Questions and answers on a minibinder for a toxin C-terminal domain

The target is a Toxin C-terminal domain-containing protein from Eubacteriales.
Target sequence: MTKQRQIRIKYTNKEIKQVAAELGHTLTNYRTFNDQLIFTDGKNFISHDIDQHNGGFWKVAKSVKKLNSKDKRYGTFSRDLKTRIGG
Starting binder sequence: MSLEEKVLEKMAREFAKKAKEKGIETTEEEMREVGMQALEMMLKSGEFSKEELLNDKNGQMILVSTAIAELREKKEAENQ
Nobody has made or tested any binder described here; the structures are computed and the binding effects are predictions.

Q: The starting design is the first parent sequence. What do the swaps E47K, F48A and I62S, made together, do to the interaction with the target?

A: They are predicted to loosen it greatly, so the parent sequence stays. In the parent, loop residue E47 hydrogen-bonds to the target's K65 through both its backbone and its side chain, F48 rests against K65, and helix 4 residue I62 lies against N68. The mutant has no dependable modelled placement. One likely factor is that K47 brings a positive charge towards the positive K65, though the three swaps are not separated.

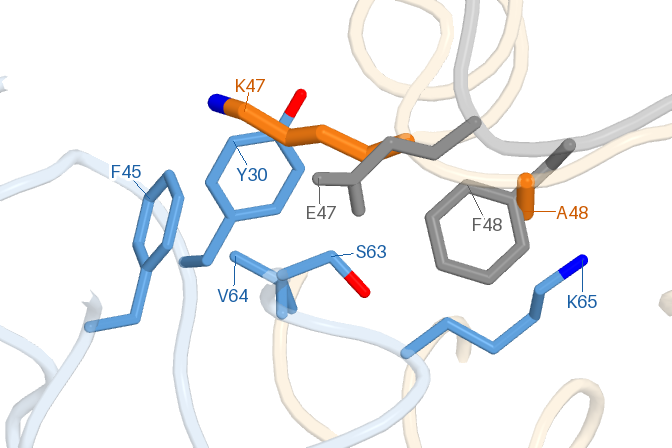
Close-up of E47K and F48A laid onto the parent's pose, with old side chains gray, new ones orange, and the target's Y30, F45, S63, V64 and K65 blue. These views use one predicted model apiece and draw its polar contacts as dashes; the text goes by what most predictions agree on, which may be fewer bonds.

Q: What is the expected binding outcome of G59F with I62A, both on helix 4, relative to the parent sequence?

A: Likely improved, and this mutant becomes the new parent. G59 has no steady contact with the target, whereas F59 lies against K65 and N68. I62 gives up its contact with N68, and A62 only grazes R31, T32, F33 and N68. Two links to the target's D35 also go: the salt bridge from K18 and the hydrogen bond from S65. The broad aromatic surface of F59 probably outweighs these losses, but the pair was tried only together.

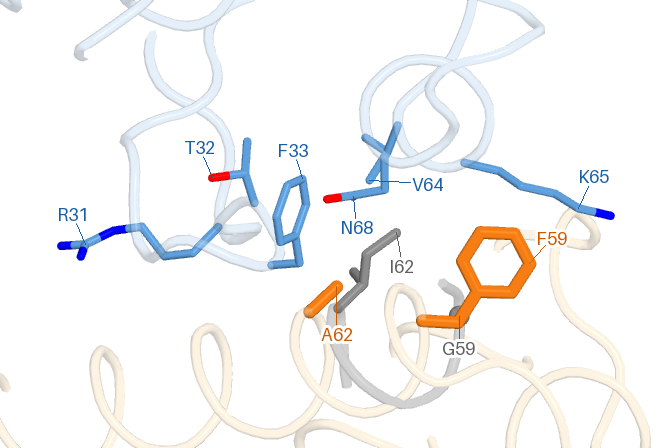
Close-up of G59F and I62A beside the target's R31, T32, F33, V64, K65 and N68.

Q: Are F59N and S65P, again on helix 4, a help, a hindrance, or neither for binding the target?

A: A severe hindrance, by prediction, and the parent sequence stands. F59 covers K65 and N68, while the side chain of S65 hydrogen-bonds to the backbone of T32 and F33 and sits against D35. With both changed, the model finds no pose it can trust. Proline lacks serine's hydroxyl and fits poorly within a helix, which probably contributes; N59 may add to the harm.

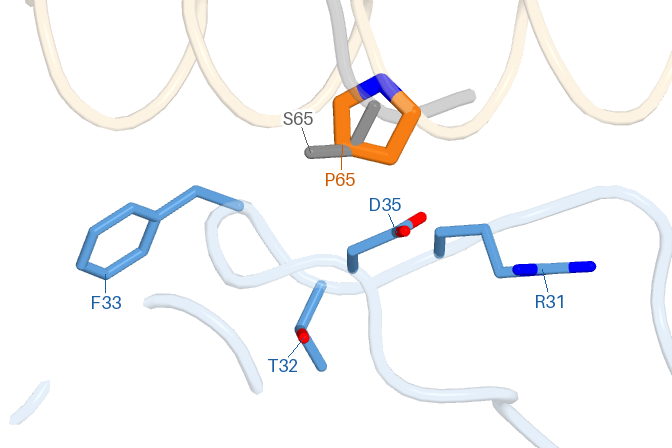
Close-up of S65P beside the target's R31, T32, F33 and D35.

Q: Would T66S, a single swap on helix 4, be a gain or a loss for binding to the target?

A: A large loss, the model predicts, so the parent sequence is kept. The side chain of T66 hydrogen-bonds to the backbone of the target's R31. Serine keeps the hydroxyl and loses only a methyl group, yet the mutant gets no reliable pose. The contacts do not explain so large an effect.

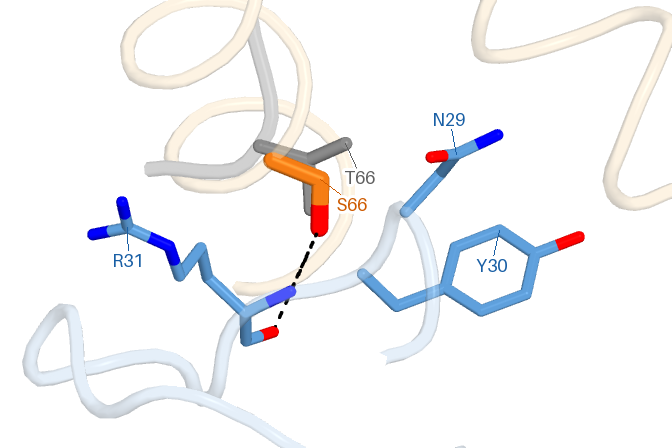
Close-up of T66S beside the target's N29, Y30 and R31.

Q: What does T66I, at that same position, do to the interaction with the target?

A: It is predicted to tighten it, and I66 is carried forward. The hydrogen bond to R31's backbone disappears, but I66 lies against Y30 and R31, and S65 now touches R31 too. In exchange, M42 leaves Y30, E47 loses a hydrogen bond to S63, and A69 loses its firm contact with R31. A likely reason is that a larger, greasy side chain covers more of Y30 and R31 than threonine does.

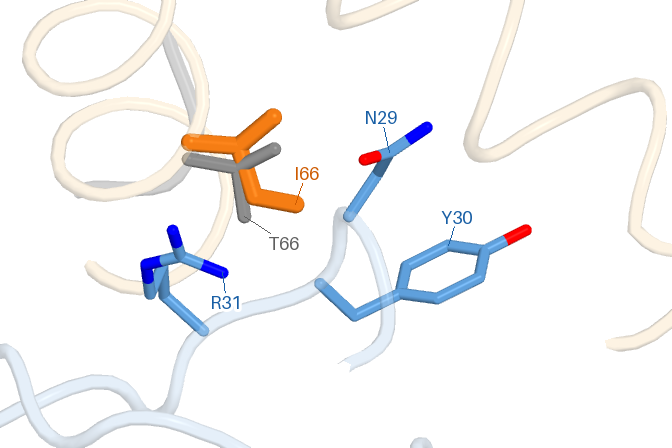
Close-up of T66I beside the target's N29, Y30 and R31.

Q: What is the expected binding outcome of N58K, F59H and S65N together, relative to the parent sequence?

A: Likely much impaired, so the parent sequence remains. N58 touches F33 and K70, and its side chain hydrogen-bonds to the backbone of N68. F59 covers K65 and N68, and S65 bonds to the backbone of T32. No convincing pose emerges for the mutant. K58 would put a positive charge near the positive K70, a plausible part of the trouble, but blame cannot be divided among the three.

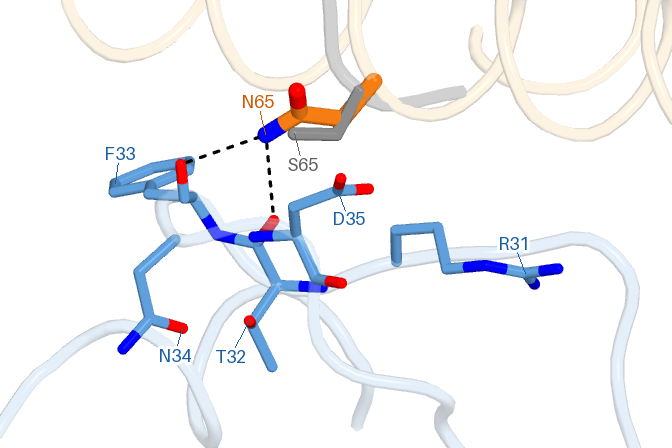
Close-up of S65N beside the target's R31, T32, F33, N34 and D35.

Q: Is S65E, on its own, a help, a hindrance, or neither for binding the target?

A: A strong hindrance, as predicted, and the parent sequence holds its place. S65 sits against R31 and hydrogen-bonds through its side chain to the backbone of T32. The mutant has no settled pose. Glutamate brings a negative charge into the neighbourhood of the negative D35, which may outweigh any attraction to R31.

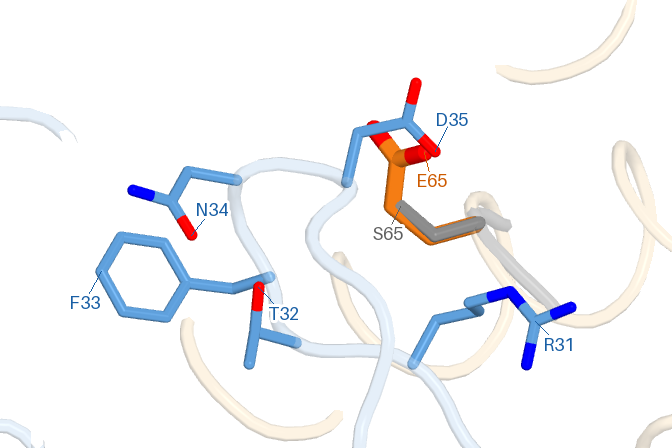
Close-up of S65E laid onto the parent's pose, beside the target's R31, T32, F33, N34 and D35.

Q: Would Q60M, A69S and E70F, all on helix 4, be a gain or a loss for binding to the target?

A: A large gain, by prediction, and all three swaps are carried forward. Residue 60 has no steady target contact before or after. A69 only skims R31, while S69 rests against it. E70 touches nothing steadily, but F70 lies against N29. Elsewhere, D56 gains contact with K70. The added aromatic surface at 70 may matter most, though no mutant tests it alone.

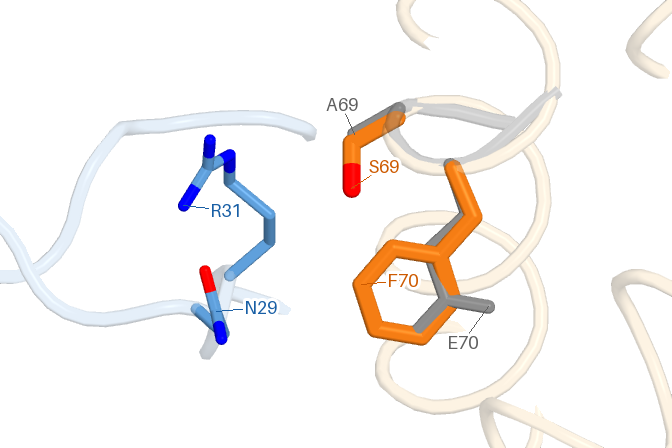
Close-up of A69S and E70F beside the target's N29 and R31.

Q: What do F59Q and S65Y do to the interaction with the target?

A: They are predicted to loosen it, so the parent sequence stays. Q59 merely grazes K65, where F59 covers both K65 and N68. Y65 gains contact with R31, F33, N34 and D35 but gives up the hydrogen bond to T32's backbone. D56 and N58 also lose their contacts with K70. The reduced cover at 59 is a reasonable suspect, since the new tyrosine contacts do not rescue the pair.

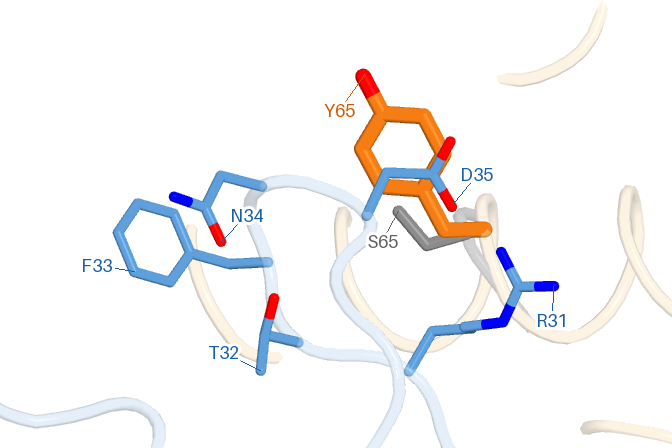
Close-up of S65Y beside the target's R31, T32, F33, N34 and D35.

Q: What is the expected binding outcome of K18P on helix 1 with E52K on helix 3, relative to the parent sequence?

A: Likely much impaired, and the parent sequence is retained. K18 has no steady target contact in this parent, but E52 forms a salt bridge with K65. The mutant yields no trustworthy pose. K52 would set two positive charges facing each other, probably a serious cost, although a proline in helix 1 could also do harm.

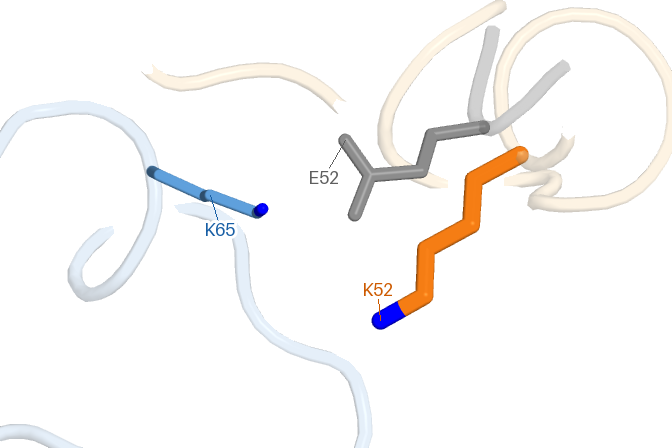
Close-up of E52K laid onto the parent's pose, beside the target's K65.

Q: Are A62Y and F70T a help, a hindrance, or neither for binding the target?

A: A marked hindrance, according to the prediction, and neither swap is kept. A62 lightly touches R31, T32, F33 and N68, while F70 lies against N29. Once both change, the binder cannot be placed with confidence. Tyrosine may be too bulky at 62, but the loss of F70's aromatic ring is mixed in with it.

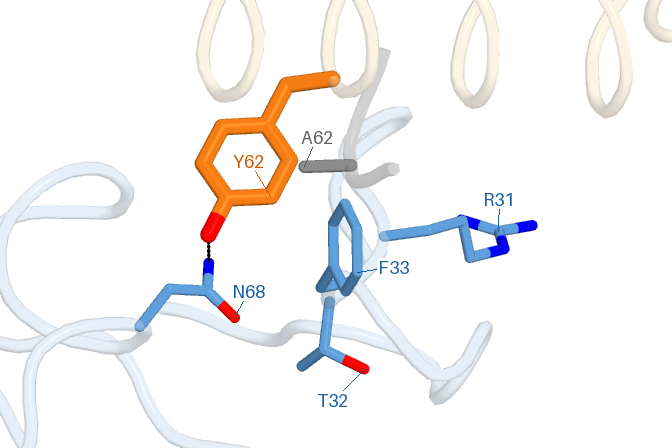
Close-up of A62Y beside the target's R31, T32, F33 and N68.

Q: Would M41G on helix 2 and E47N in the loop be a gain or a loss for binding to the target?

A: A large loss is predicted, so the parent sequence continues. M41 covers N29 and Y30; E47 lies against K65 and hydrogen-bonds to it through its backbone. The mutant's placement is too uncertain to read. Glycine has no side chain with which to cover Y30, a likely contributor, with E47N's share unknown.

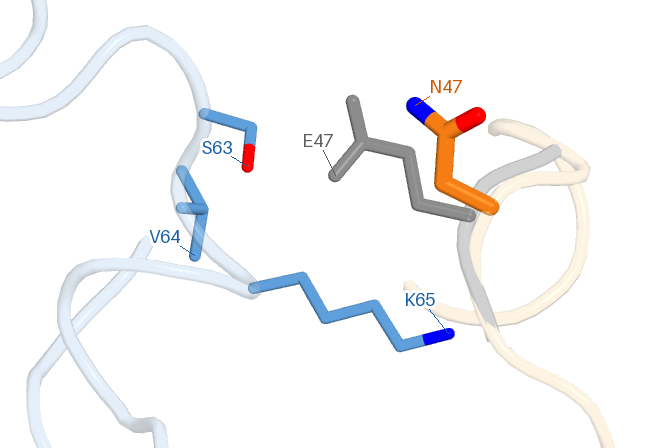
Close-up of E47N laid onto the parent's pose, beside the target's S63, V64 and K65.

Q: What do F48Y, N58F and S69E do to the interaction with the target?

A: They are predicted to loosen it greatly, and the parent sequence stays. The binder takes up a different pose. Y48 leaves K65 for Y74, F58 sits among N44, V60, Y74, F77 and L81, and E69 loses steady contact. A greasy residue at 58 may favor that largely hydrophobic patch over the intended site, but the swaps are not tested apart.

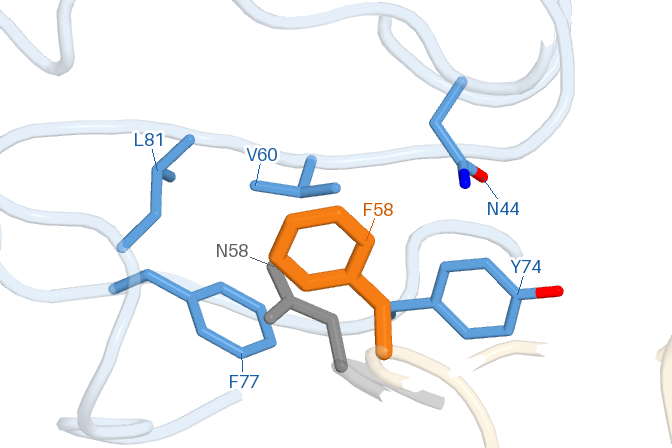
Close-up of N58F with the old binder laid onto the new pose, beside the target's N44, V60, Y74, F77 and L81.

Q: What is the expected binding outcome of E47D with S65Y, relative to the parent sequence?

A: Likely comparable, so the parent sequence is kept. D47 retains the backbone hydrogen bond to K65 but no longer lies against it. Y65 trades the bond to T32's backbone for contact with F33, N34 and D35. F48 gains V64, while S69 loses R31. Gains and losses appear to offset each other.

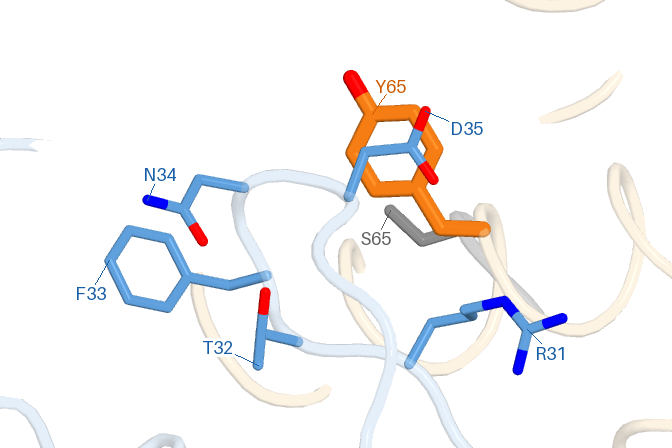
Close-up of S65Y beside the target's R31, T32, F33, N34 and D35.

Q: Are E47T and E52D a help, a hindrance, or neither for binding the target?

A: A severe hindrance, by prediction, and the parent sequence persists. Both glutamates meet the target's K65: E47 through contact and a backbone hydrogen bond, E52 through a salt bridge. No firm pose survives the change. Threonine removes one negative charge and aspartate has a shorter reach, so a weaker hold on K65 is the likely problem.

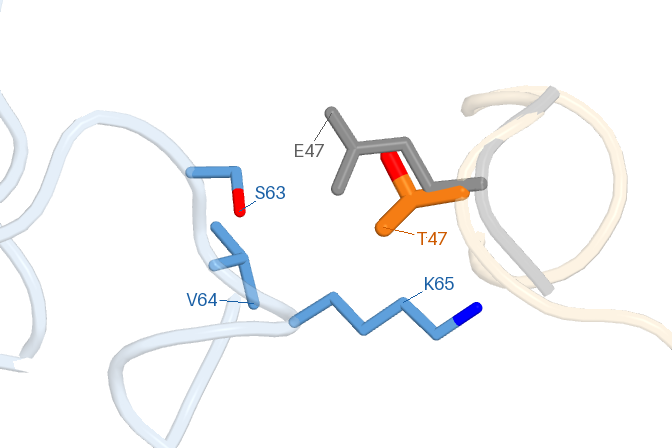
Close-up of E47T laid onto the parent's pose, beside the target's S63, V64 and K65.

Q: Would M61F, a single swap on helix 4, be a gain or a loss for binding to the target?

A: A large loss, the model predicts, and M61 remains. M61 lies against the target's F33. Phenylalanine is also greasy, yet the mutant has no dependable pose, so hydrophobic character alone is evidently not enough. Its rigid ring may fit less well than flexible methionine, but the contacts do not show why.

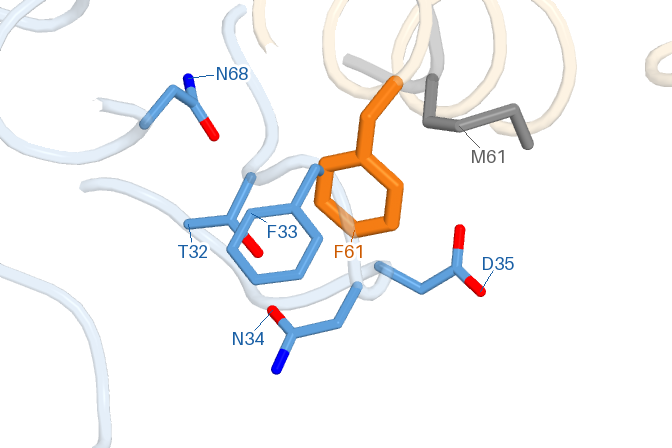
Close-up of M61F laid onto the parent's pose, beside the target's T32, F33, N34, D35 and N68.

Q: What do E47D and E52D do together to the interaction with the target?

A: They are predicted to loosen it greatly, so the parent sequence stays. Neither aspartate keeps a steady target contact. D56 and N58 also lose K70, and N58 loses its hydrogen bond to N68's backbone. Because E47D is tolerated alongside S65Y, suspicion leans towards the shorter side chain at 52, without proof.

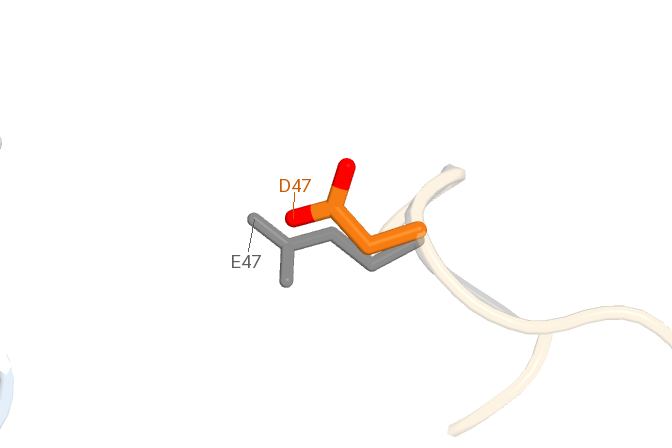
Close-up of E47D with the old binder laid onto the new pose, where no target residue is close enough to be drawn.

Q: What is the expected binding outcome of M61Q, relative to the parent sequence?

A: Likely much impaired, and M61 is kept. Glutamine is similar in length to methionine but polar, and probably suits the greasy ring of F33 less well. Again, no reliable pose is found.

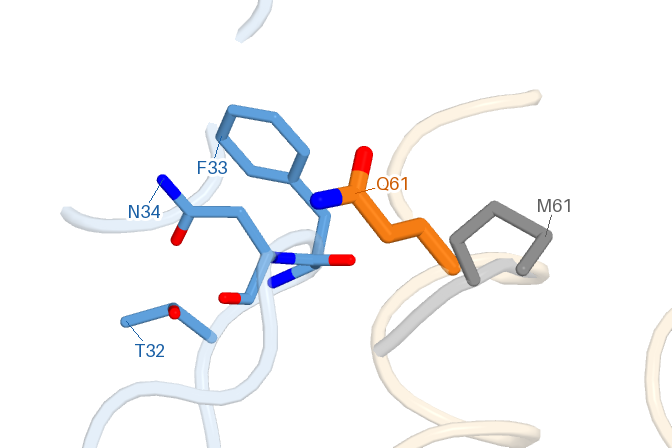
Close-up of M61Q laid onto the parent's pose, beside the target's T32, F33 and N34.

Q: Which sequence is the overall best?

A: The mutant that adds Q60M, A69S and E70F to the earlier G59F, I62A and T66I. It is predicted to bind far better than the starting design.
Final binder sequence: MSLEEKVLEKMAREFAKKAKEKGIETTEEEMREVGMQALEMMLKSGEFSKEELLNDKNFMMALVSIAISFLREKKEAENQ

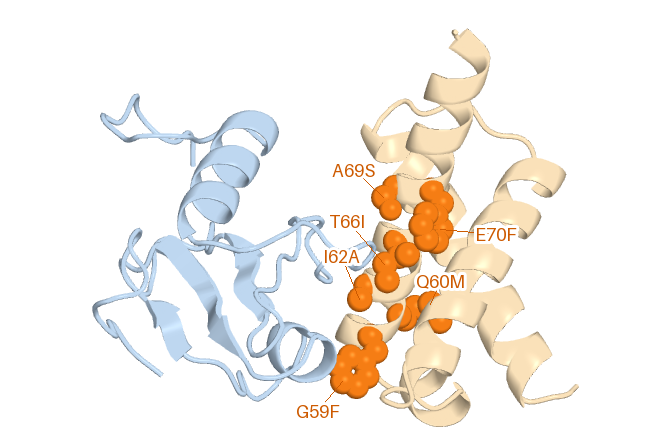
The whole final complex, with the target pale blue, the binder pale orange, and the side chains that differ from the start shown as orange spheres.

Q: What does this target want from a binder?

A: The predictions favor a helix 4 that offers mostly greasy surface with a few polar anchors. Position 66 has the clearest evidence: isoleucine against Y30 and R31 beats threonine, and serine does badly. Position 61 wants methionine against F33, since both phenylalanine and glutamine fail alone. Aromatic residues at 59, over K65 and N68, and at 70, against N29, look favorable, though each arrived with other swaps.

Around the positive K65, negative side chains appear to suit positions 47 and 52. Glutamate at 52 looks worth keeping, while aspartate at 47 is tolerated in one pairing. Asparagine at 58, bonded to N68's backbone, and methionine at 41, over N29 and Y30, also seem best left alone, but their replacements were tested only in combination. At 65, small serine serves well and glutamate is clearly disfavored; tyrosine is acceptable in one pairing.

What to avoid, on these predictions, is positive charge facing K65 or K70, proline within the helices, and trimming the side chains that cover Y30 and F33.